Editing a helical minibinder against an ArsR family regulator

A phenylalanine ends the target's chain, presenting an aromatic ring just beyond a cysteine-rich helix. The target is an ArsR family transcriptional regulator from Aureispira, possibly just one domain of it, and the binder was an 82-residue miniprotein of two helices. Every structure and every effect on binding described here was computed, and none was measured.

Target sequence: MKEEIKIEKKTSLSPDQLEFAASILKAVAHPIRLSILQLLDNEDRLSVNEICQRINSEQSLTSHHLSNMKLKGILGNKREGQRVYYYLKLPALNNLLSCLDTCVNCF

Starting binder: MSRRRREEEEELEEEREALIRRNARRFHNALVAIVNQIDELLKEEEGLSEEEREEILRVLLDAVDEADEAFMAVVRRARRRR

This is the structural model for those sequences.
């Protein structure tokens, strides 16, 4: 009886899926990371130097946040020549970021 | 500066404030929806006690509060930079 119900309702998350869901919340819960995400929602990609200039933040701190979000699958990067570009990998974030875009762009 | 121009600027600022409040609410509601989806999956997780589930949920809801603050910090920064 219970065995059949569990089989039909087997929706348990793996530890990786739980960590991934939590990492989205943690990314948007930090002003520097949220600023990076908002920029990358509006631009196809940006280099580390461009991101630093736009958010007025130190390169080492910015690189830390970018690397963290890349390792968690939120961002991707690609080397082109001497530059490394970051871009947004998660289209699911578009709806969250559109709320912020609307507010930032009304100024 | 004319009286009409001041009234137009005042109305524009009120519209921006209303827009910000609406979108901050939408942002918050979207985060809570994610937390609710996580909570539904946690309820089905074998080997997870109810106390552990509630603690995870509390941590996620605290992150929502921090995200709401981050949203407003980014908006305030954009206002100052225009």
């Amino acid at each position: 009886m219970k065995e059949e119900i569990k089989i039909e309702k087997k929706t348990s998350l793996s530890p990786d899926q739980l960590e991934f869901a939590a990492s989205i919340l943690k990314a948007v819960a930090h002003p520097i990371r949220l600023s990076i995400l908002q920029l990358l929602d509006n631009e196809d990609r940006l280099s580390v130097n461009e991101i630093c200039q736009r958010i007025n933040s130190e390169q080492s701190l910015t690189s830390h946040h970018l690397s963290n979000m890349k390792l968690k699958g939120i961002l991707g990067n690609k080397r082109e020549g001497q530059r490394v570009y970051y871009y947004l990998k998660l289209p699911a974030l578009n709806n969250l970021l559109s709320c912020l875009d609307t507010c930032v762009n009304c100024f | 500066m004319s009286r009409r121009r001041r009234e137009e600027e005042e109305e524009l600022e009120e519209e921006r404030e209303a827009l910000i409040r609406r979108n901050a609410r939408r942002f918050h509601n979207a985060l809570v929806a994610i937390v609710n989806q996580i909570d539904e999956l946690l309820k089905e997780e074998e080997g997870l006690s109810e106390e552990e589930r509630e603690e995870i949920l509390r941590v996620l809801l605290d992150a929502v509060d921090e995200a709401d603050e981050a949203f407003m910090a980014v908006v305030r920064r954009a206002r100052r930079r225009r």

The binder's first helix ran from the target's terminal F107 past L96 and L25 to L13. Its second returned over target A29 and P31 toward C103 and F107. Each mutant was built from the best design so far, called the parent, and compared with it. Edited residues always belong to the binder, and the residues they touch belong to the target.

The first mutant combined L41R and A70M. L41 had rested on target L13, and A70 on A29, H30 and P31. The binder's predicted grip was greatly loosened, and no reliable complex emerged. A charge in a nonpolar contact or a long side chain in an alanine's space could each have been responsible.

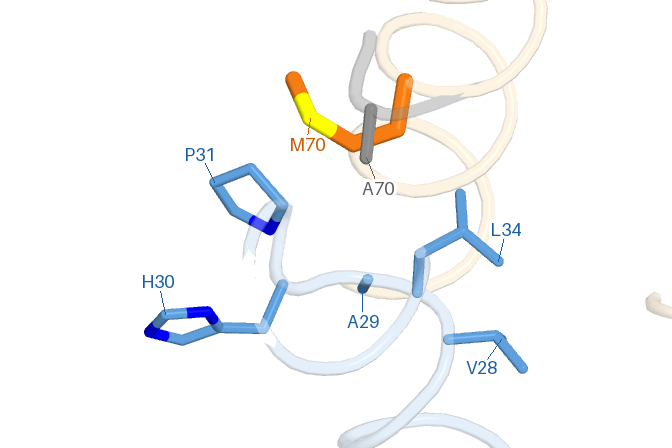
A70M beside target A29, H30 and P31, with the old side chain gray, the new one orange and target residues blue. Each close-up shows one of several predicted models, with close polar atoms joined by dashes; the text counts only contacts that most of the models share.

Next came E44H, at a glutamate that grazed target K9, T11 and S12, and A70Y, at the alanine facing A29 to P31. Following these edits, the complex showed severely impaired binding in the prediction, with no trustworthy pose. Since E44 was peripheral, crowding by the tyrosine seemed the likelier cause.

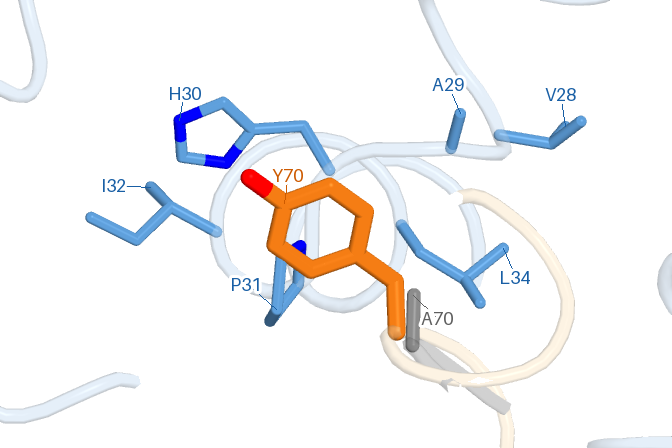
A70Y placed on the parent's pose, near target A29, H30 and P31.

F71D and R82T replaced a ring lying against target C99, L100 and C103 and an arginine lying against F107. In comparison to the parent, this mutant showed a large loss of predicted affinity and could not be placed with confidence. Burying a carboxylate in a nonpolar patch is costly, which plausibly explained it.

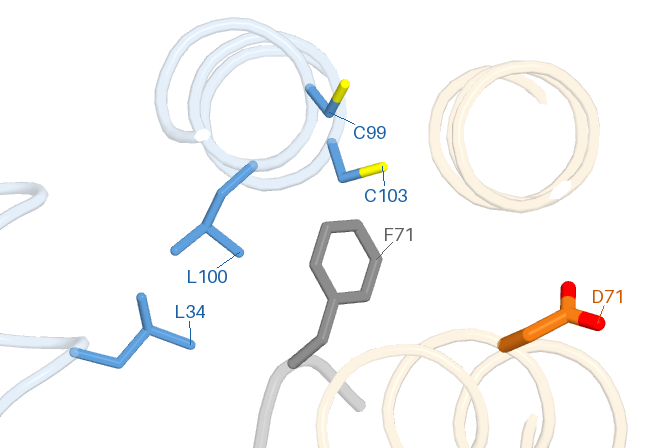
F71D placed on the parent's pose, among target C99, L100 and C103.

N36R changed a residue with no consistent target contact, while L60N changed a leucine touching A22 and L25. The model said the pair strengthened the interface, and this mutant became the parent. R36 likewise found no steady partner, and N60 kept only L25. The contacts did not explain the gain, and neither edit could be credited alone.

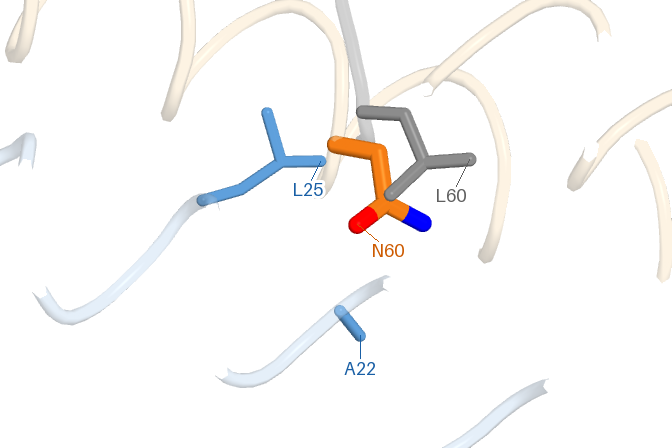
L60N beside target A22 and L25.

L19A shortened a leucine that lay on target T102 and C106, and A63V enlarged an alanine just within reach of L25 and A29. Given these edits, the model expected diminished binding. V63 settled against L25, but A19 only skimmed C103. Binder R16 also lost its packing and backbone hydrogen bond to C106, and binder V75 left F107, suggesting that the leucine had helped secure this end.

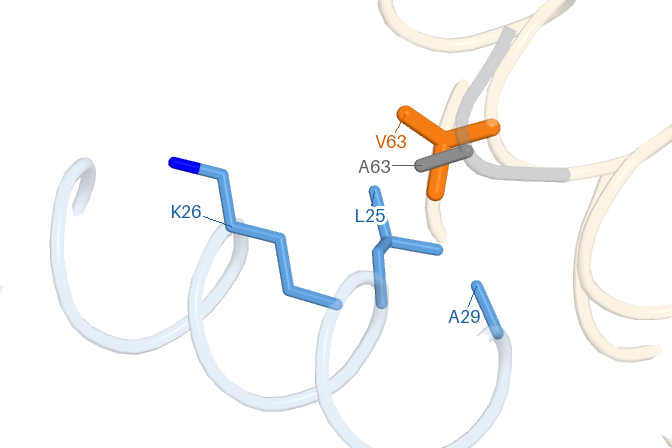
A63V beside target L25, K26 and A29.

Another mutant carried A67G and R79Y. A67 had nestled against target V28 and A29, and R79 against F107. With both edits, the complex was predicted to be less stable. Y79 still met F107, but G67 hardly reached A29, and binder R16 lost its hydrogen bond to C106. Glycine removes a packing methyl group and favors helices poorly, so it may have cost on both counts.

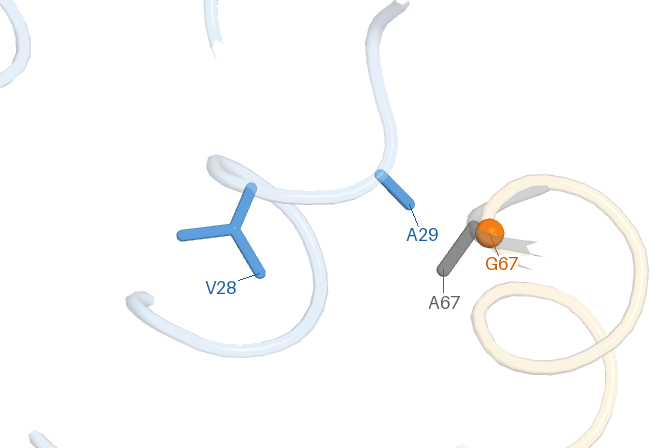
A67G beside target V28 and A29.

R79Y was then paired with R77K. In the parent, R77 hydrogen-bonded to target S35, while R79 lay on F107. The modelled grip was loosened. K77 bonded to the backbone of I55 instead, and Y79 shifted to C106. The binder also lost the hydrogen bond from R16 to C106 and the contacts of L41 with L18 and V75 with F107. Both mutants containing Y79 had lost that bond, casting some suspicion on the tyrosine.

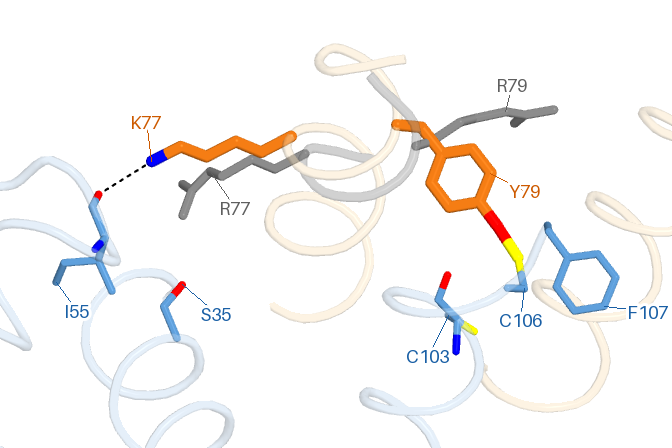
R77K and R79Y with target S35, I55, C106 and F107.

L41G removed a side chain touching target L13 and L18, and E44R reversed the charge of one that brushed T11. Following these edits, the complex showed improved predicted binding, and the mutant became the parent, retaining N36R and L60N. G41 kept only a faint contact with L18, while R44 lay against S12. The arginine's reach may have helped, or losing the leucine may have let the helix settle, but the two were never separated.

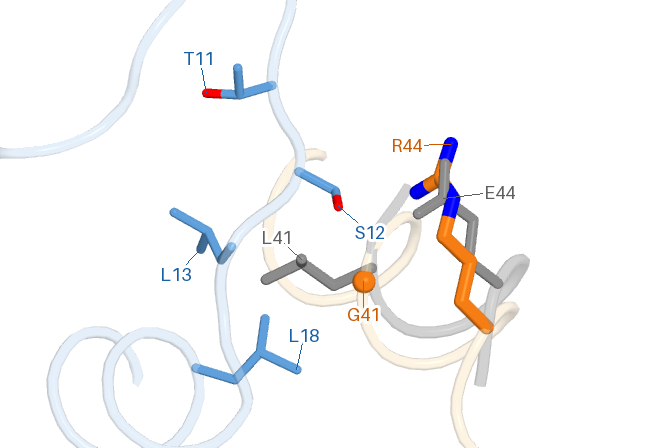
L41G and E44R with target T11, S12, L13 and L18.

A70M was tried with R77L. In this parent, A70 touched target P31, and R77 lay along I55 and hydrogen-bonded to its backbone. Compared with the parent, the mutant suffered a large loss of predicted affinity and had no dependable pose. Leucine cannot make that side-chain hydrogen bond, and methionine had now fared badly with different partners, pointing to limited room at position 70.

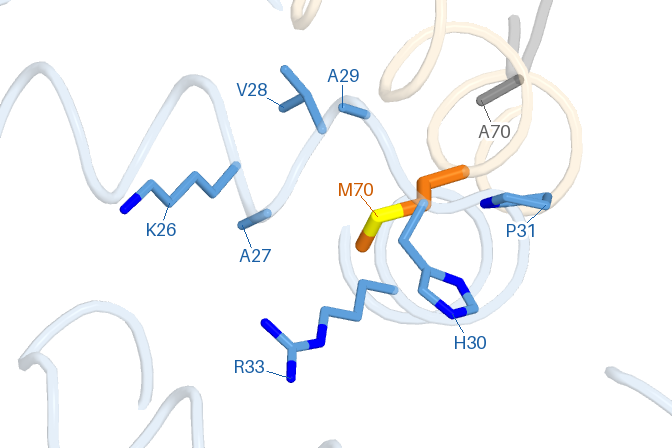
A70M placed on the parent's pose, near target A29, H30 and P31.

R44T and A70F altered the residues resting on target S12 and P31, respectively. The model said they weakened the interface drastically, leaving the binder's position uncertain. Threonine has less reach than arginine, but a ring too bulky for the gap at P31 would also have matched the earlier results.

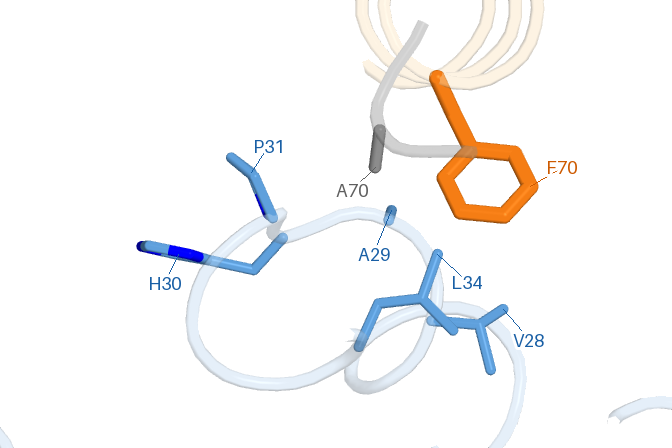
A70F placed on the parent's pose, near target H30, P31 and L34.

I20V trimmed an isoleucine contacting target C103 and F107, and A30L extended an alanine that grazed L96. Given these edits, the model expected essentially unaltered binding, and the parent was kept. V20 held the same partners and L30 met N95 and L96, although binder V75 slipped off F107. Either both positions tolerated modest nonpolar changes, or a gain offset a loss.

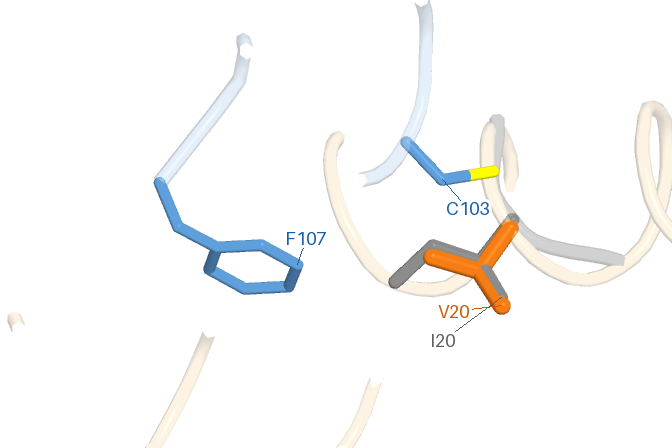
I20V beside target C103 and F107.

E45L changed a loop glutamate that skimmed target P15 and L18, and F71V changed the ring on C99, L100 and C103. With these edits, the complex was predicted to be far less stable, and no convincing arrangement was found. Valine is nonpolar but much smaller than phenylalanine, so it probably left the patch underfilled.

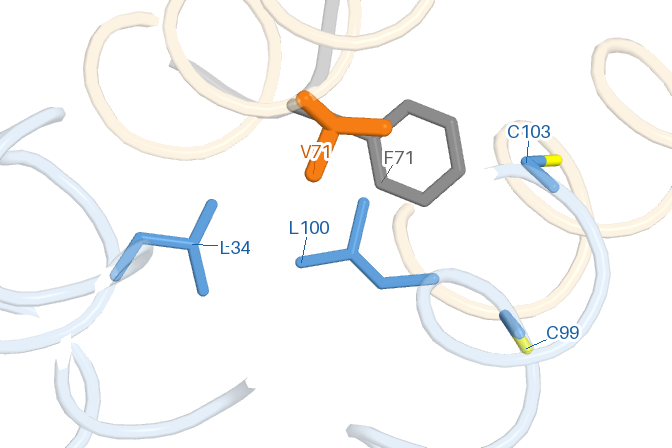
F71V placed on the parent's pose, among target C99, L100 and C103.

The binder was next altered by N23H and A70W. N23 had sat against target C99, T102 and C103, and A70 against P31. The computed grip was greatly loosened, without a reliable pose. Histidine may have fitted poorly, but tryptophan, the largest side chain, was the stronger suspect at a position that appeared cramped.

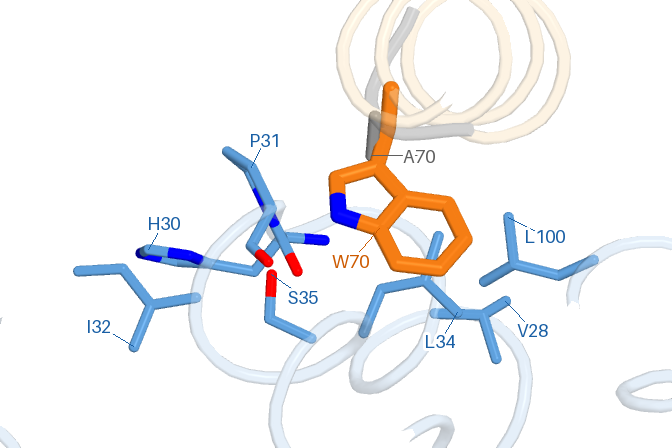
A70W placed on the parent's pose, near target H30, P31, L34 and S35.

E66L replaced a glutamate at the fringe of target A29, and F71Y added a hydroxyl to the ring on C99, L100 and C103. Following these edits, predicted binding was severely impaired and the placement was uncertain. The hydroxyl may have lacked room or a polar partner. Together with the aspartate and valine results, this suggested a need for both the shape and the nonpolar character of phenylalanine.

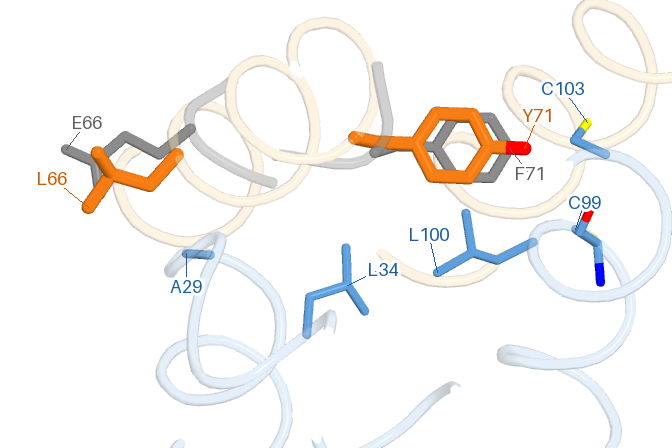
F71Y and E66L placed on the parent's pose, with target A29, C99, L100 and C103.

A67S and A78M changed alanines that touched target V28 and A29, and V104 and F107, respectively. Relative to the parent, the mutant showed a large loss of predicted affinity. S67 kept its partners and even hydrogen-bonded to the backbone of A29. However, M78 retained only V104, and binder R16 lost both its packing and its bond to C106. The methionine may have disturbed the target's tail, or the hydroxyl may have suited its snug setting poorly. A new hydrogen bond was no guarantee of a better interface.

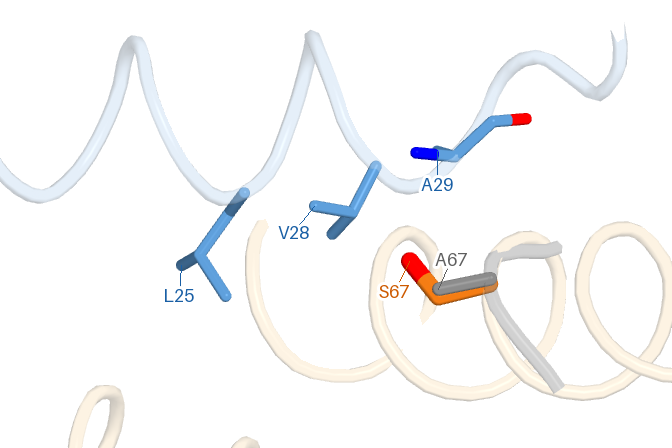
A67S beside target L25, V28 and A29.

A30P changed the alanine grazing target L96, and I38T changed an isoleucine seated on L18, A21 and A22. The model said these edits weakened the interface severely, and it offered no confident complex. Position 30 had accepted leucine, but proline disrupts a helical backbone. Threonine also made a nonpolar contact smaller and more polar, so either could have been at fault.

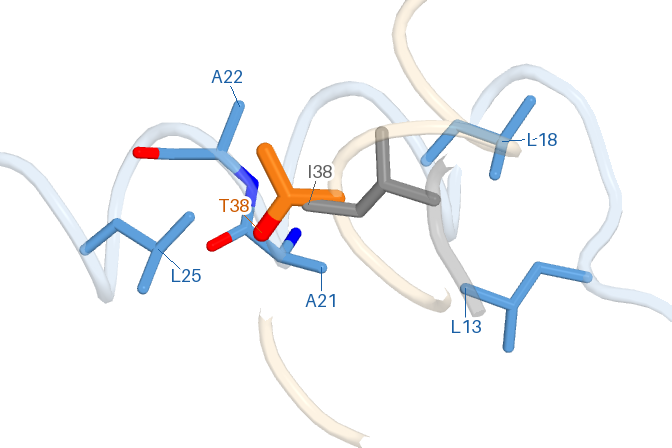
I38T placed on the parent's pose, near target L18, A21 and A22.

R16L and A67V were made together. R16 had lain on target C106 and F107 and hydrogen-bonded to the C106 backbone, while A67 faced V28 and A29. Given this pair, the model expected greatly diminished binding and could not settle on a pose. Leucine cannot supply the arginine's bond, and branched valine may have crowded the close approach of the helices.

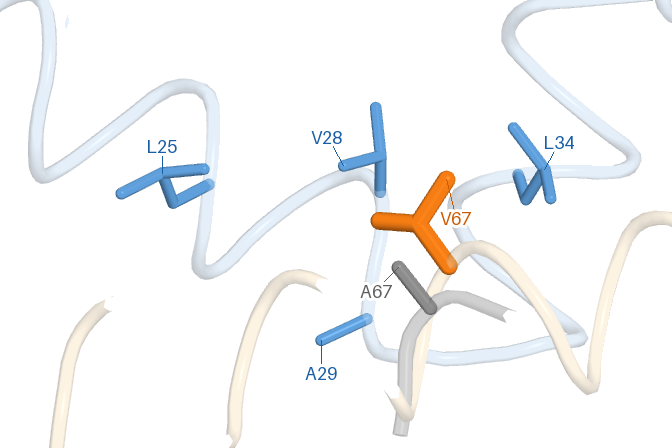
A67V placed on the parent's pose, near target L25, V28 and A29.

Q37E introduced a charge where glutamine lightly touched target L13 and L18, and A67F put a ring where alanine met V28 and A29. With these edits, the complex was predicted to be far less stable, with no dependable geometry. The ring probably did not fit, consistent with a space suited to about one methyl group.

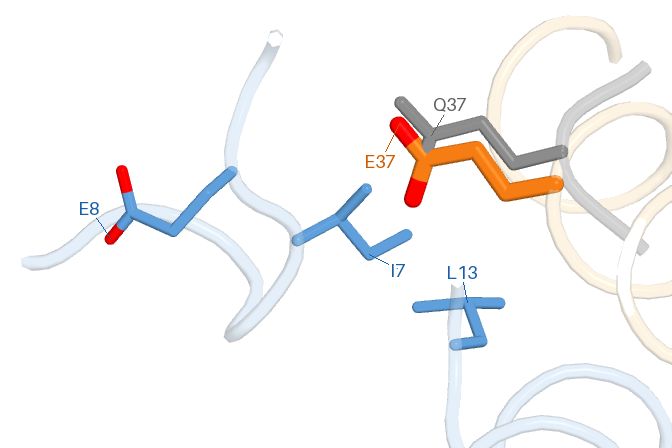
Q37E placed on the parent's pose, near target I7, E8 and L13.

L19R and L31W replaced leucines lying on target T102 and C106, and on L25, V28 and L96, respectively. The binder's predicted grip was greatly loosened, and its position became uncertain. Arginine likely spoiled a largely nonpolar contact, as shortening it to alanine may have done earlier, and tryptophan may have overfilled the middle of the interface.

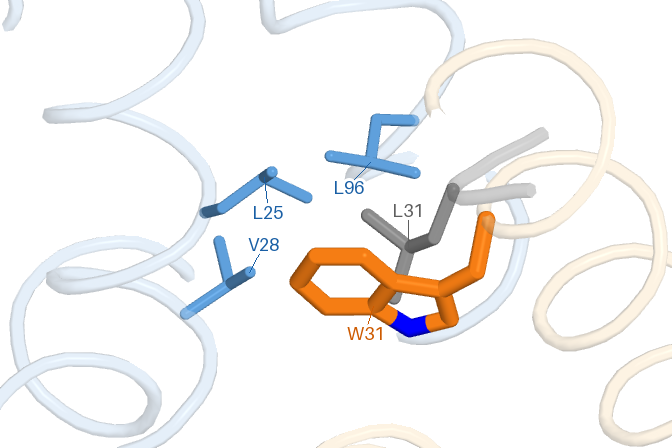
L31W placed on the parent's pose, among target L25, V28 and L96.

The best design overall carried N36R, L41G, E44R and L60N. It was predicted to bind better than the starting design, with a confidently modelled interface.

Final binder: MSRRRREEEEELEEEREALIRRNARRFHNALVAIVRQIDEGLKREEGLSEEEREEILRVNLDAVDEADEAFMAVVRRARRRR

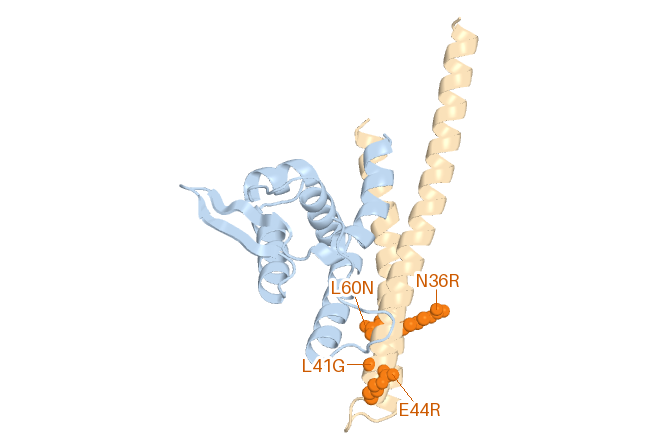
The final complex, with the target pale blue, the binder pale orange and side chains that differ from the start as orange spheres.

Because edits came in pairs, the lessons for single positions remained inferences. The predictions favored a nonpolar core of closely matched sizes: binder F71 on target C99, L100 and C103, binder L31 on L25, V28 and L96, and binder I38 on L18, A21 and A22. Where the second helix passed target V28, A29 and P31, they favored alanine at binder positions 67 and 70. At the target's tail, they favored keeping binder L19, a branched nonpolar residue at 20, a small one at 78, and R16 with its hydrogen bond to the C106 backbone. Arginines at binder positions 77 and 79 were also best kept.

The predicted gains came at the margins, from N36R with L60N and from L41G with E44R. The changes to avoid, by these predictions, were added bulk at 70, any tested departure from alanine at 67 or phenylalanine at 71, proline within a helix, and charge or polarity in the nonpolar core.